The target was the ADP-ribose pyrophosphatase YjhB (NUDIX family) from Longispora.

Target sequence: MDHLTDPAHQLRVTGRAVLFHEGAVLLTASGPESDLWHLPGGGLDPGETAAAATVRELREETSLDVVLAELTFVRETSYPLAGGSHRHRIDVVFTATTSEPLTARLGPQPGHTTAVAWIGLESLAELDLRPPELAWLLPRLAAGEPVPRYLTDTETGHQTDQPEAGTR

Starting minibinder sequence: MSEKKKKAKRKILKSQLKLVKEAYRRYLKKGGGDEEDLEILLGQMADVMAVAKRLGIPPEEALKELKEVFKEVEEEEKK

Structure prediction before any mutation:
Amino acid sequence: MDHLTDPAHQLRVTGRAVLFHEGAVLLTASGPESDLWHLPGGGLDPGETAAAATVRELREETSLDVVLAELTFVRETSYPLAGGSHRHRIDVVFTATTSEPLTARLGPQPGHTTAVAWIGLESLAELDLRPPELAWLLPRLAAGEPVPRYLTDTETGHQTDQPEAGTR
Amino acid sequence: MSEKKKKAKRKILKSQLKLVKEAYRRYLKKGGGDEEDLEILLGQMADVMAVAKRLGIPPEEALKELKEVFKEVEEEEKK
């Protein structure tokens, strides 16, 4: 765990969920003015698995109690930040269901989440999504088609801080 | 903002409005007295307003769309 506490190496693991309802997918957005949408979920608390964090974060962000089904993909991103630090991020993504999709709303402990919405799959290509691959991944997944199980960015070059959606 | 992005934002709002419609039908099916169904409906209406704000859709336009949804459902349920 020394790498997890080293300020020069910022490791973040998140658990995220994909929920479908009536041709829509549940997405969240963070911050007051951003049009950047992403899957609900967030970082692990000490001692949590990614699965446990996903269930907790869905309740906190969206008010939903969810049942996880399958791991669908893992996304890994690593990039340098201004000032010499690095950010390494692993998103563990599950499909999930809920018995109460109409009760989705901003949750009691939403963190940085400011919006929760069921977004029609036909509208995804028109949104700014993090990661942008969701625009084609989610319709395939909803249709029962194969999706890649491992996604990564190969990124070199200088970057300033990037806002993280759904931080915790 | 391009006209294409304005259309996409309107499509997103329409998705939320479908959920309000679903919630209102549920509320009316039980005779309009179930408090849990009312709370669900009010929550879905608030979500439409929150999504509209984030998308830059004027609140009076979002309210007009909500009123239209209510009229549509009421016409469906009318004898």

All structures and effects on binding described here came from computation rather than laboratory measurement.

The first variant, with phenylalanine in place of binder Leu19 and Ile40 and tyrosine in place of Arg54, greatly underperformed the starting baseline in silico. Leu19 had rested against target Leu102 and Trp118, Ile40 against target Leu102 and Thr103, and Arg54 had hydrogen-bonded to target Thr114 and the Gly31 and Ser34 backbones. The variant could not be placed reliably, so crowding by the rings and loss of arginine's bonds were only possible explanations.

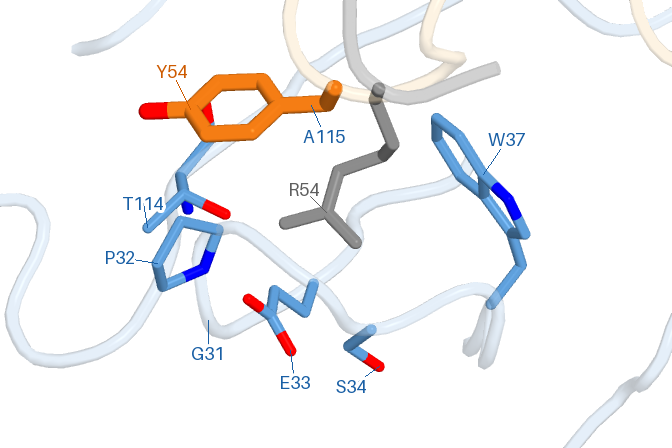
Tyrosine (new, orange) in place of binder Arg54 (old, gray), with target residues including Gly31, Ser34, Trp37 and Thr114 in blue. Dashes in these pictures mark polar contacts in a single prediction; the text goes by what most predictions agree on, which may be fewer bonds.

Valine in place of Ala8, tyrosine in place of Ile12 and histidine in place of Asp47 made the design less likely to bind, by the model. Ala8 and Ile12 had lain against target Glu126 and Leu127, respectively, while Asp47 had grazed target Ala104 through Leu106. Larger side chains may have fitted poorly, but no dependable pose emerged.

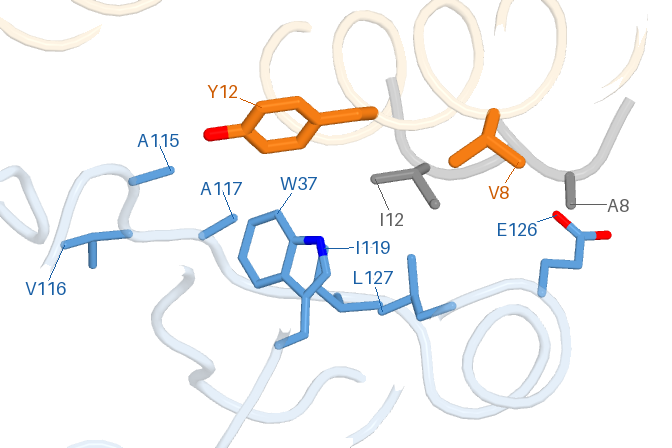
Tyrosine in place of binder Ile12 and valine in place of Ala8, with target Ile119, Glu126 and Leu127.

With leucine in place of Lys11, histidine in place of Leu19 and arginine in place of Glu22, the binder was predicted to bind far more weakly. Lys11 had only brushed target Ser123, but the other mutations put a polar ring at the hydrophobic contact with target Leu102 and Trp118 and reversed the charge beside target His21. Either could have hurt; the new arrangement was uncertain.

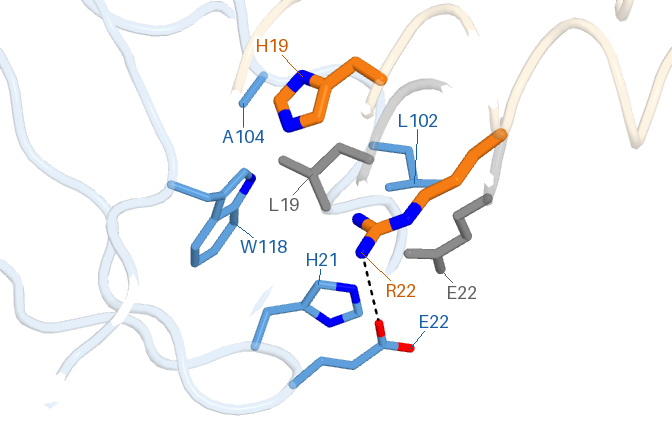
Arginine in place of binder Glu22 and histidine in place of Leu19, with target His21, Glu22, Leu102 and Trp118.

A variant carrying glutamine in place of Lys5, methionine in place of Ile12 and aspartate in place of Glu22 underperformed severely in silico. Lys5 had lacked a stable partner. The shorter aspartate might have missed target His21, or flexible methionine might have fitted target Leu127 less snugly, but no credible pose was available to check.

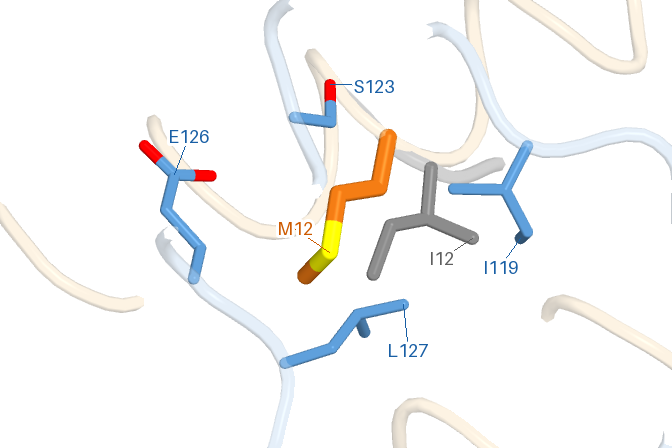
Methionine in place of binder Ile12, with target Ile119, Ser123, Glu126 and Leu127.

Tyrosine in place of Arg26, valine in place of Gln44 and glutamine in place of Asp47 gave much tighter predicted binding, and this variant became the baseline. Valine traded a hydrogen bond to the target Leu102 backbone for nonpolar contact with that residue. Gln47, longer than the aspartate, lay against target Arg105 and bonded to the Val116 backbone. Arg26 had skimmed target Glu100 and Leu102, whereas Tyr26 made no lasting contact. The pose also shifted: binder Lys5 formed a salt bridge with target Asp35, Lys11 met target Ser123 and Glu126, and Ile40 and Arg54 lost some contacts. No single mutation could be credited.

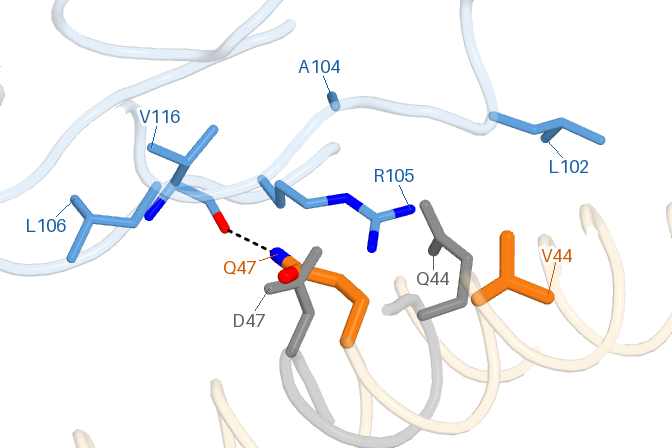
Glutamine in place of binder Asp47 and valine in place of Gln44, with target Leu102, Arg105 and Val116.

The model rated a variant with isoleucine in place of Lys7 and Arg54 and histidine in place of Glu22 much less likely to bind. Lys7 had formed a salt bridge with target Glu126, Glu22 a hydrogen bond with target His21, and Arg54 another with the target Thr114 backbone. Losing these polar interactions together may explain why no reliable pose was found.

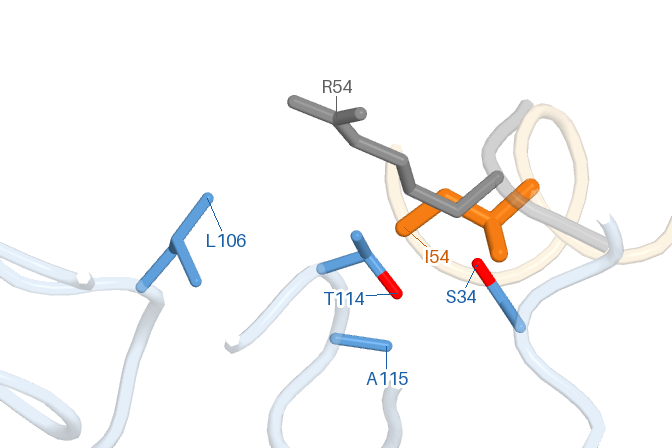
Isoleucine in place of binder Arg54, with target Ser34, Leu106, Thr114 and Ala115.

Histidine in place of Glu22, on its own, greatly underperformed in silico. The binder's glutamate had touched target Leu102 and bonded to target His21, although it sat near the like charge of the target's own Glu22. In this baseline, its contacts apparently outweighed that repulsion, though the variant's placement was too uncertain to confirm this.

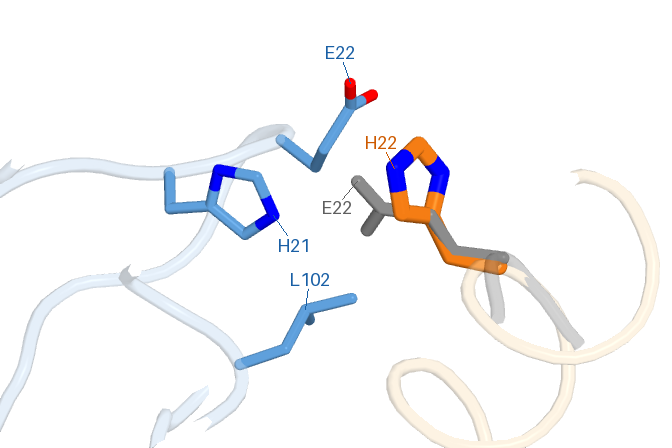
Histidine in place of binder Glu22, with target His21, Glu22 and Leu102.

Asparagine in place of Val51 was predicted to weaken binding sharply. Valine, on the second helix, had scarcely reached target Val116. Asparagine bonded to that residue's backbone, while binder Gln47 lost its own bond there. The amides may have competed, adding the cost of desolvating a polar group for no net gain.

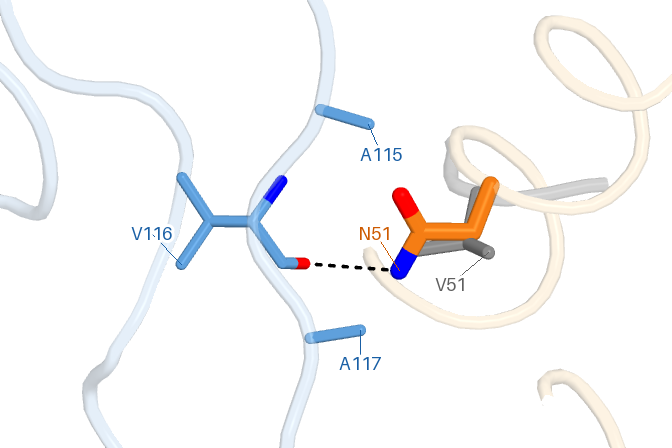
Asparagine in place of binder Val51, with target Ala115, Val116 and Ala117.

A variant combining asparagine in place of Ser15, histidine in place of Glu22 and glutamine in place of Val44 outperformed the baseline in silico and replaced it. Ser15 had touched target Ile119 and bonded to the Gly120 backbone; Asn15 bonded to the target Trp118 backbone instead. His22 kept the contact with target Leu102, without the His21 bond or the charge repulsion. The restored Gln44 bonded to the backbone of target Leu102, Thr103 and Ala104, which valine's side chain could not do. As the pose shifted, binder Arg54 gained contacts with target Ala29 through Gly31, while Lys5 and Lys11 lost those gained earlier. Since His22 alone had been harmful, its effect seemed to depend on the accompanying mutations.

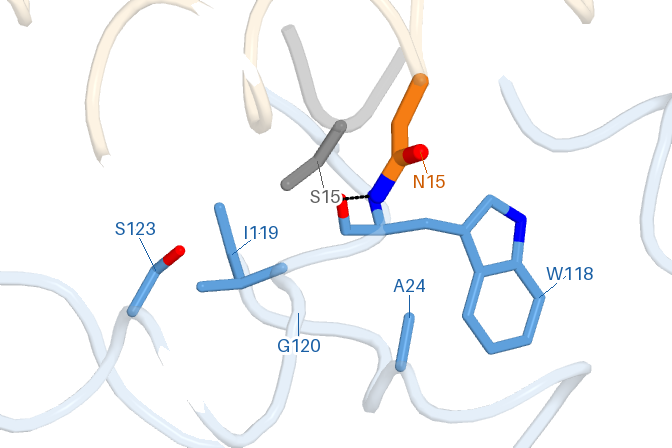
Asparagine in place of binder Ser15, with target Trp118, Ile119 and Gly120.

Arginine in place of Lys5, proline in place of Asn15 and valine in place of Ile40 left the design far less likely to bind, by the model. Lys5 had leaned on target Glu126 and Ile40 on target Arg105. Proline could not reproduce asparagine's bond to target Trp118 and may have distorted the first helix, but its effect was not isolated and the pose was unreliable.

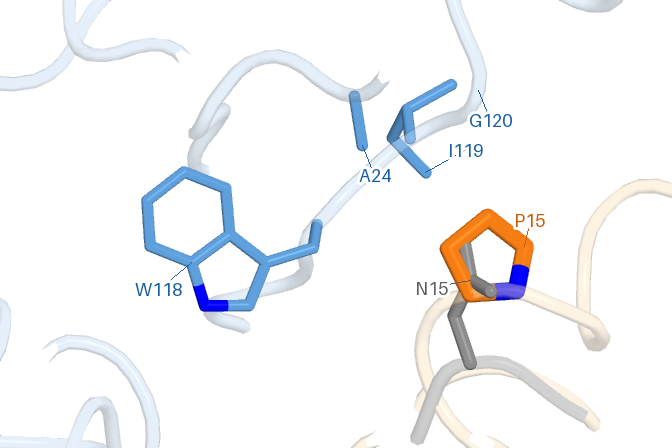
Proline in place of binder Asn15, with target Ala24, Trp118, Ile119 and Gly120.

With aspartate in place of Gln47, the binder was predicted to bind more tightly, and this return to the starting residue was carried forward. The side chain stayed against target Arg105 but moved its backbone hydrogen bond from target Val116 to Leu106, and binder Gln44 gained contact with Arg105. A short, negative side chain plausibly suited this positively charged neighborhood in the current pose.

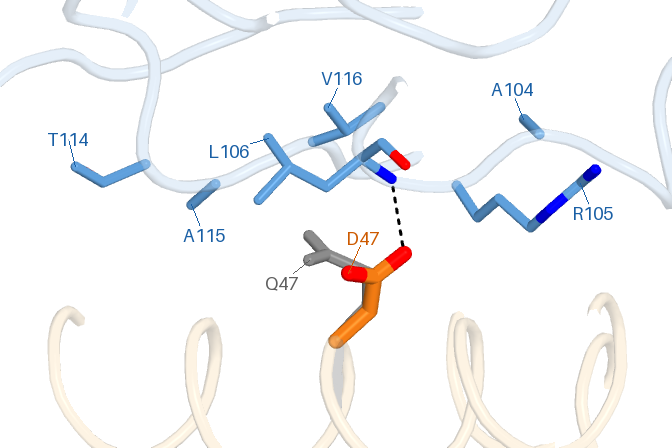
Aspartate in place of binder Gln47, with target Arg105, Leu106 and Val116.

Leucine in place of Asn15 underperformed by a wide margin in silico. Although similar in size, leucine lacked the amide that had bonded to the target Trp118 backbone, and no convincing pose emerged. This suggested that the position needed a polar partner for the edge of the target's strand.

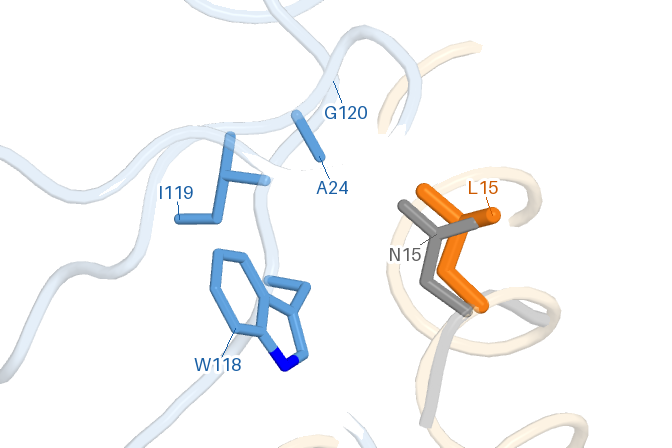
Leucine in place of binder Asn15, laid onto the earlier design's pose, with target Ala24, Trp118, Ile119 and Gly120.

Alanine in place of Gly43, isoleucine in place of Ala50 and valine in place of Leu55 led to much weaker predicted binding. The original residues had only lightly touched target Arg105, Thr114 and Trp37, respectively. Those slight contacts did not explain the result, and the variant had no trustworthy placement.

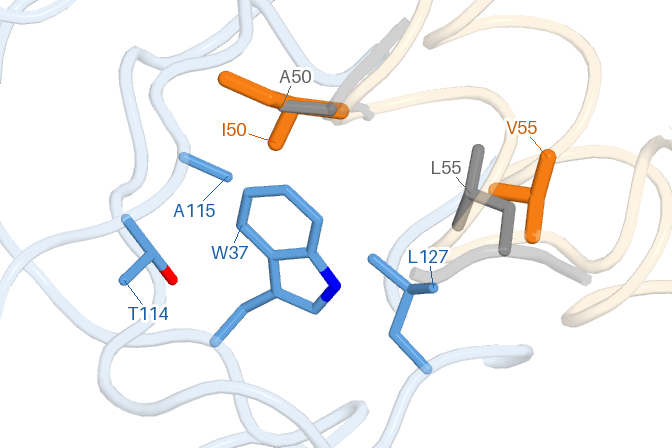
Isoleucine in place of binder Ala50 and valine in place of Leu55, laid onto the earlier design's pose, with target Trp37, Thr114 and Ala115.

Methionine in place of Glu77 left predicted binding essentially unchanged, and the baseline was retained. Neither side chain at this third-helix position made persistent contact with the target.

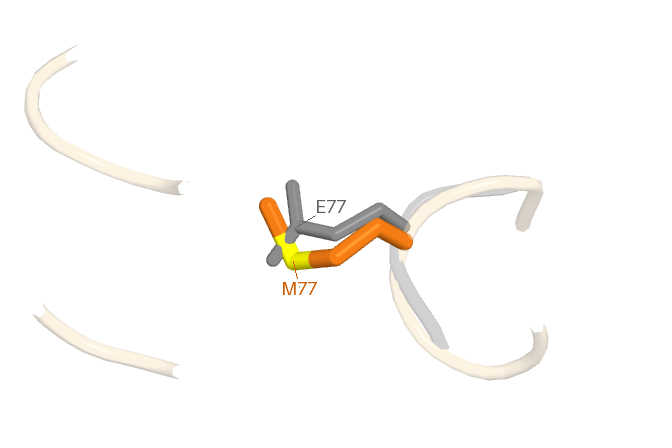
Methionine in place of binder Glu77, with no target residue near enough to be drawn.

Lysine in place of Ile12 made binding much less likely, by the model. Isoleucine had nestled against target Ile119 and Leu127, whereas lysine merely grazed target Ser34 in a different pose. The hydrophobic patch probably could not accommodate a charge.

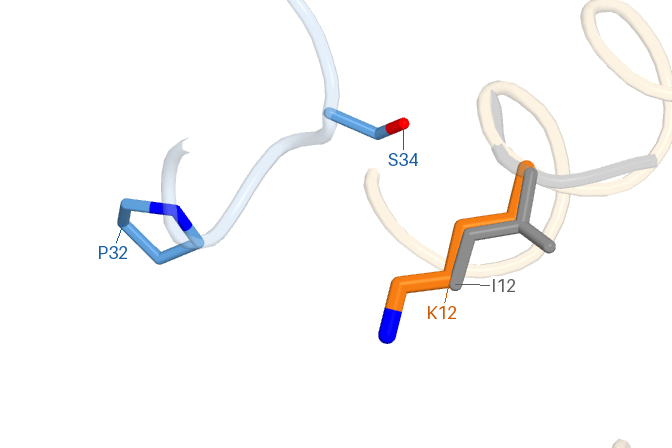
Lysine in place of binder Ile12, with the old binder laid onto the new pose, and target Pro32 and Ser34.

The best design was the baseline established by aspartate in place of Gln47, and it far outperformed the starting binder in silico, with a confidently modelled interface. Because positions 44 and 47 had reverted, it differed from the start only by asparagine in place of Ser15, histidine in place of Glu22 and tyrosine in place of Arg26.

Final sequence: MSEKKKKAKRKILKNQLKLVKHAYRYYLKKGGGDEEDLEILLGQMADVMAVAKRLGIPPEEALKELKEVFKEVEEEEKK

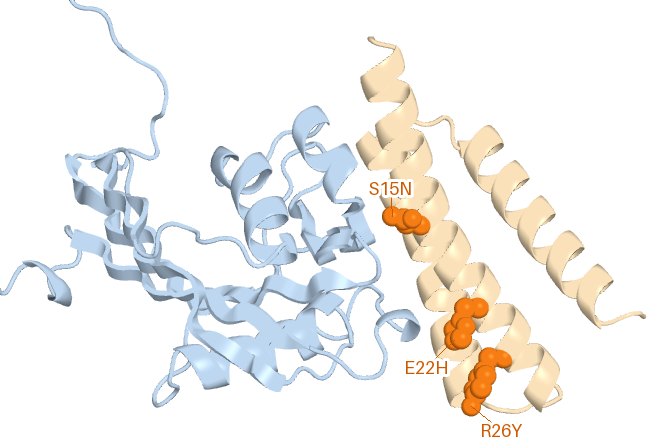
The final complex, with the target in pale blue, the binder in pale orange and side chains that differ from the start as orange spheres.

On the binder's first helix, the predictions favored aliphatic side chains at position 12, against target Ile119 and Leu127, and position 19, against target Leu102, Ala104 and Trp118. Between them, the amides of Asn15 and Gln16 bonded to the target Trp118 backbone. On the second helix, the favored design had Gln44 and Asp47 bonding to the target backbone from Leu102 to Leu106, acidic Glu39 and nonpolar Ile40 meeting target Arg105, and Arg54 reaching target Gly31, Ser34 and Thr114. Single mutations directly supported Ile12, Asn15, Asp47 and Val51; the other preferences rested on contacts or combined mutations. The predictions favored avoiding a positive charge at 12, a nonpolar residue at 15, asparagine at 51, and histidine at 22 without the accompanying Asn15 and Gln44.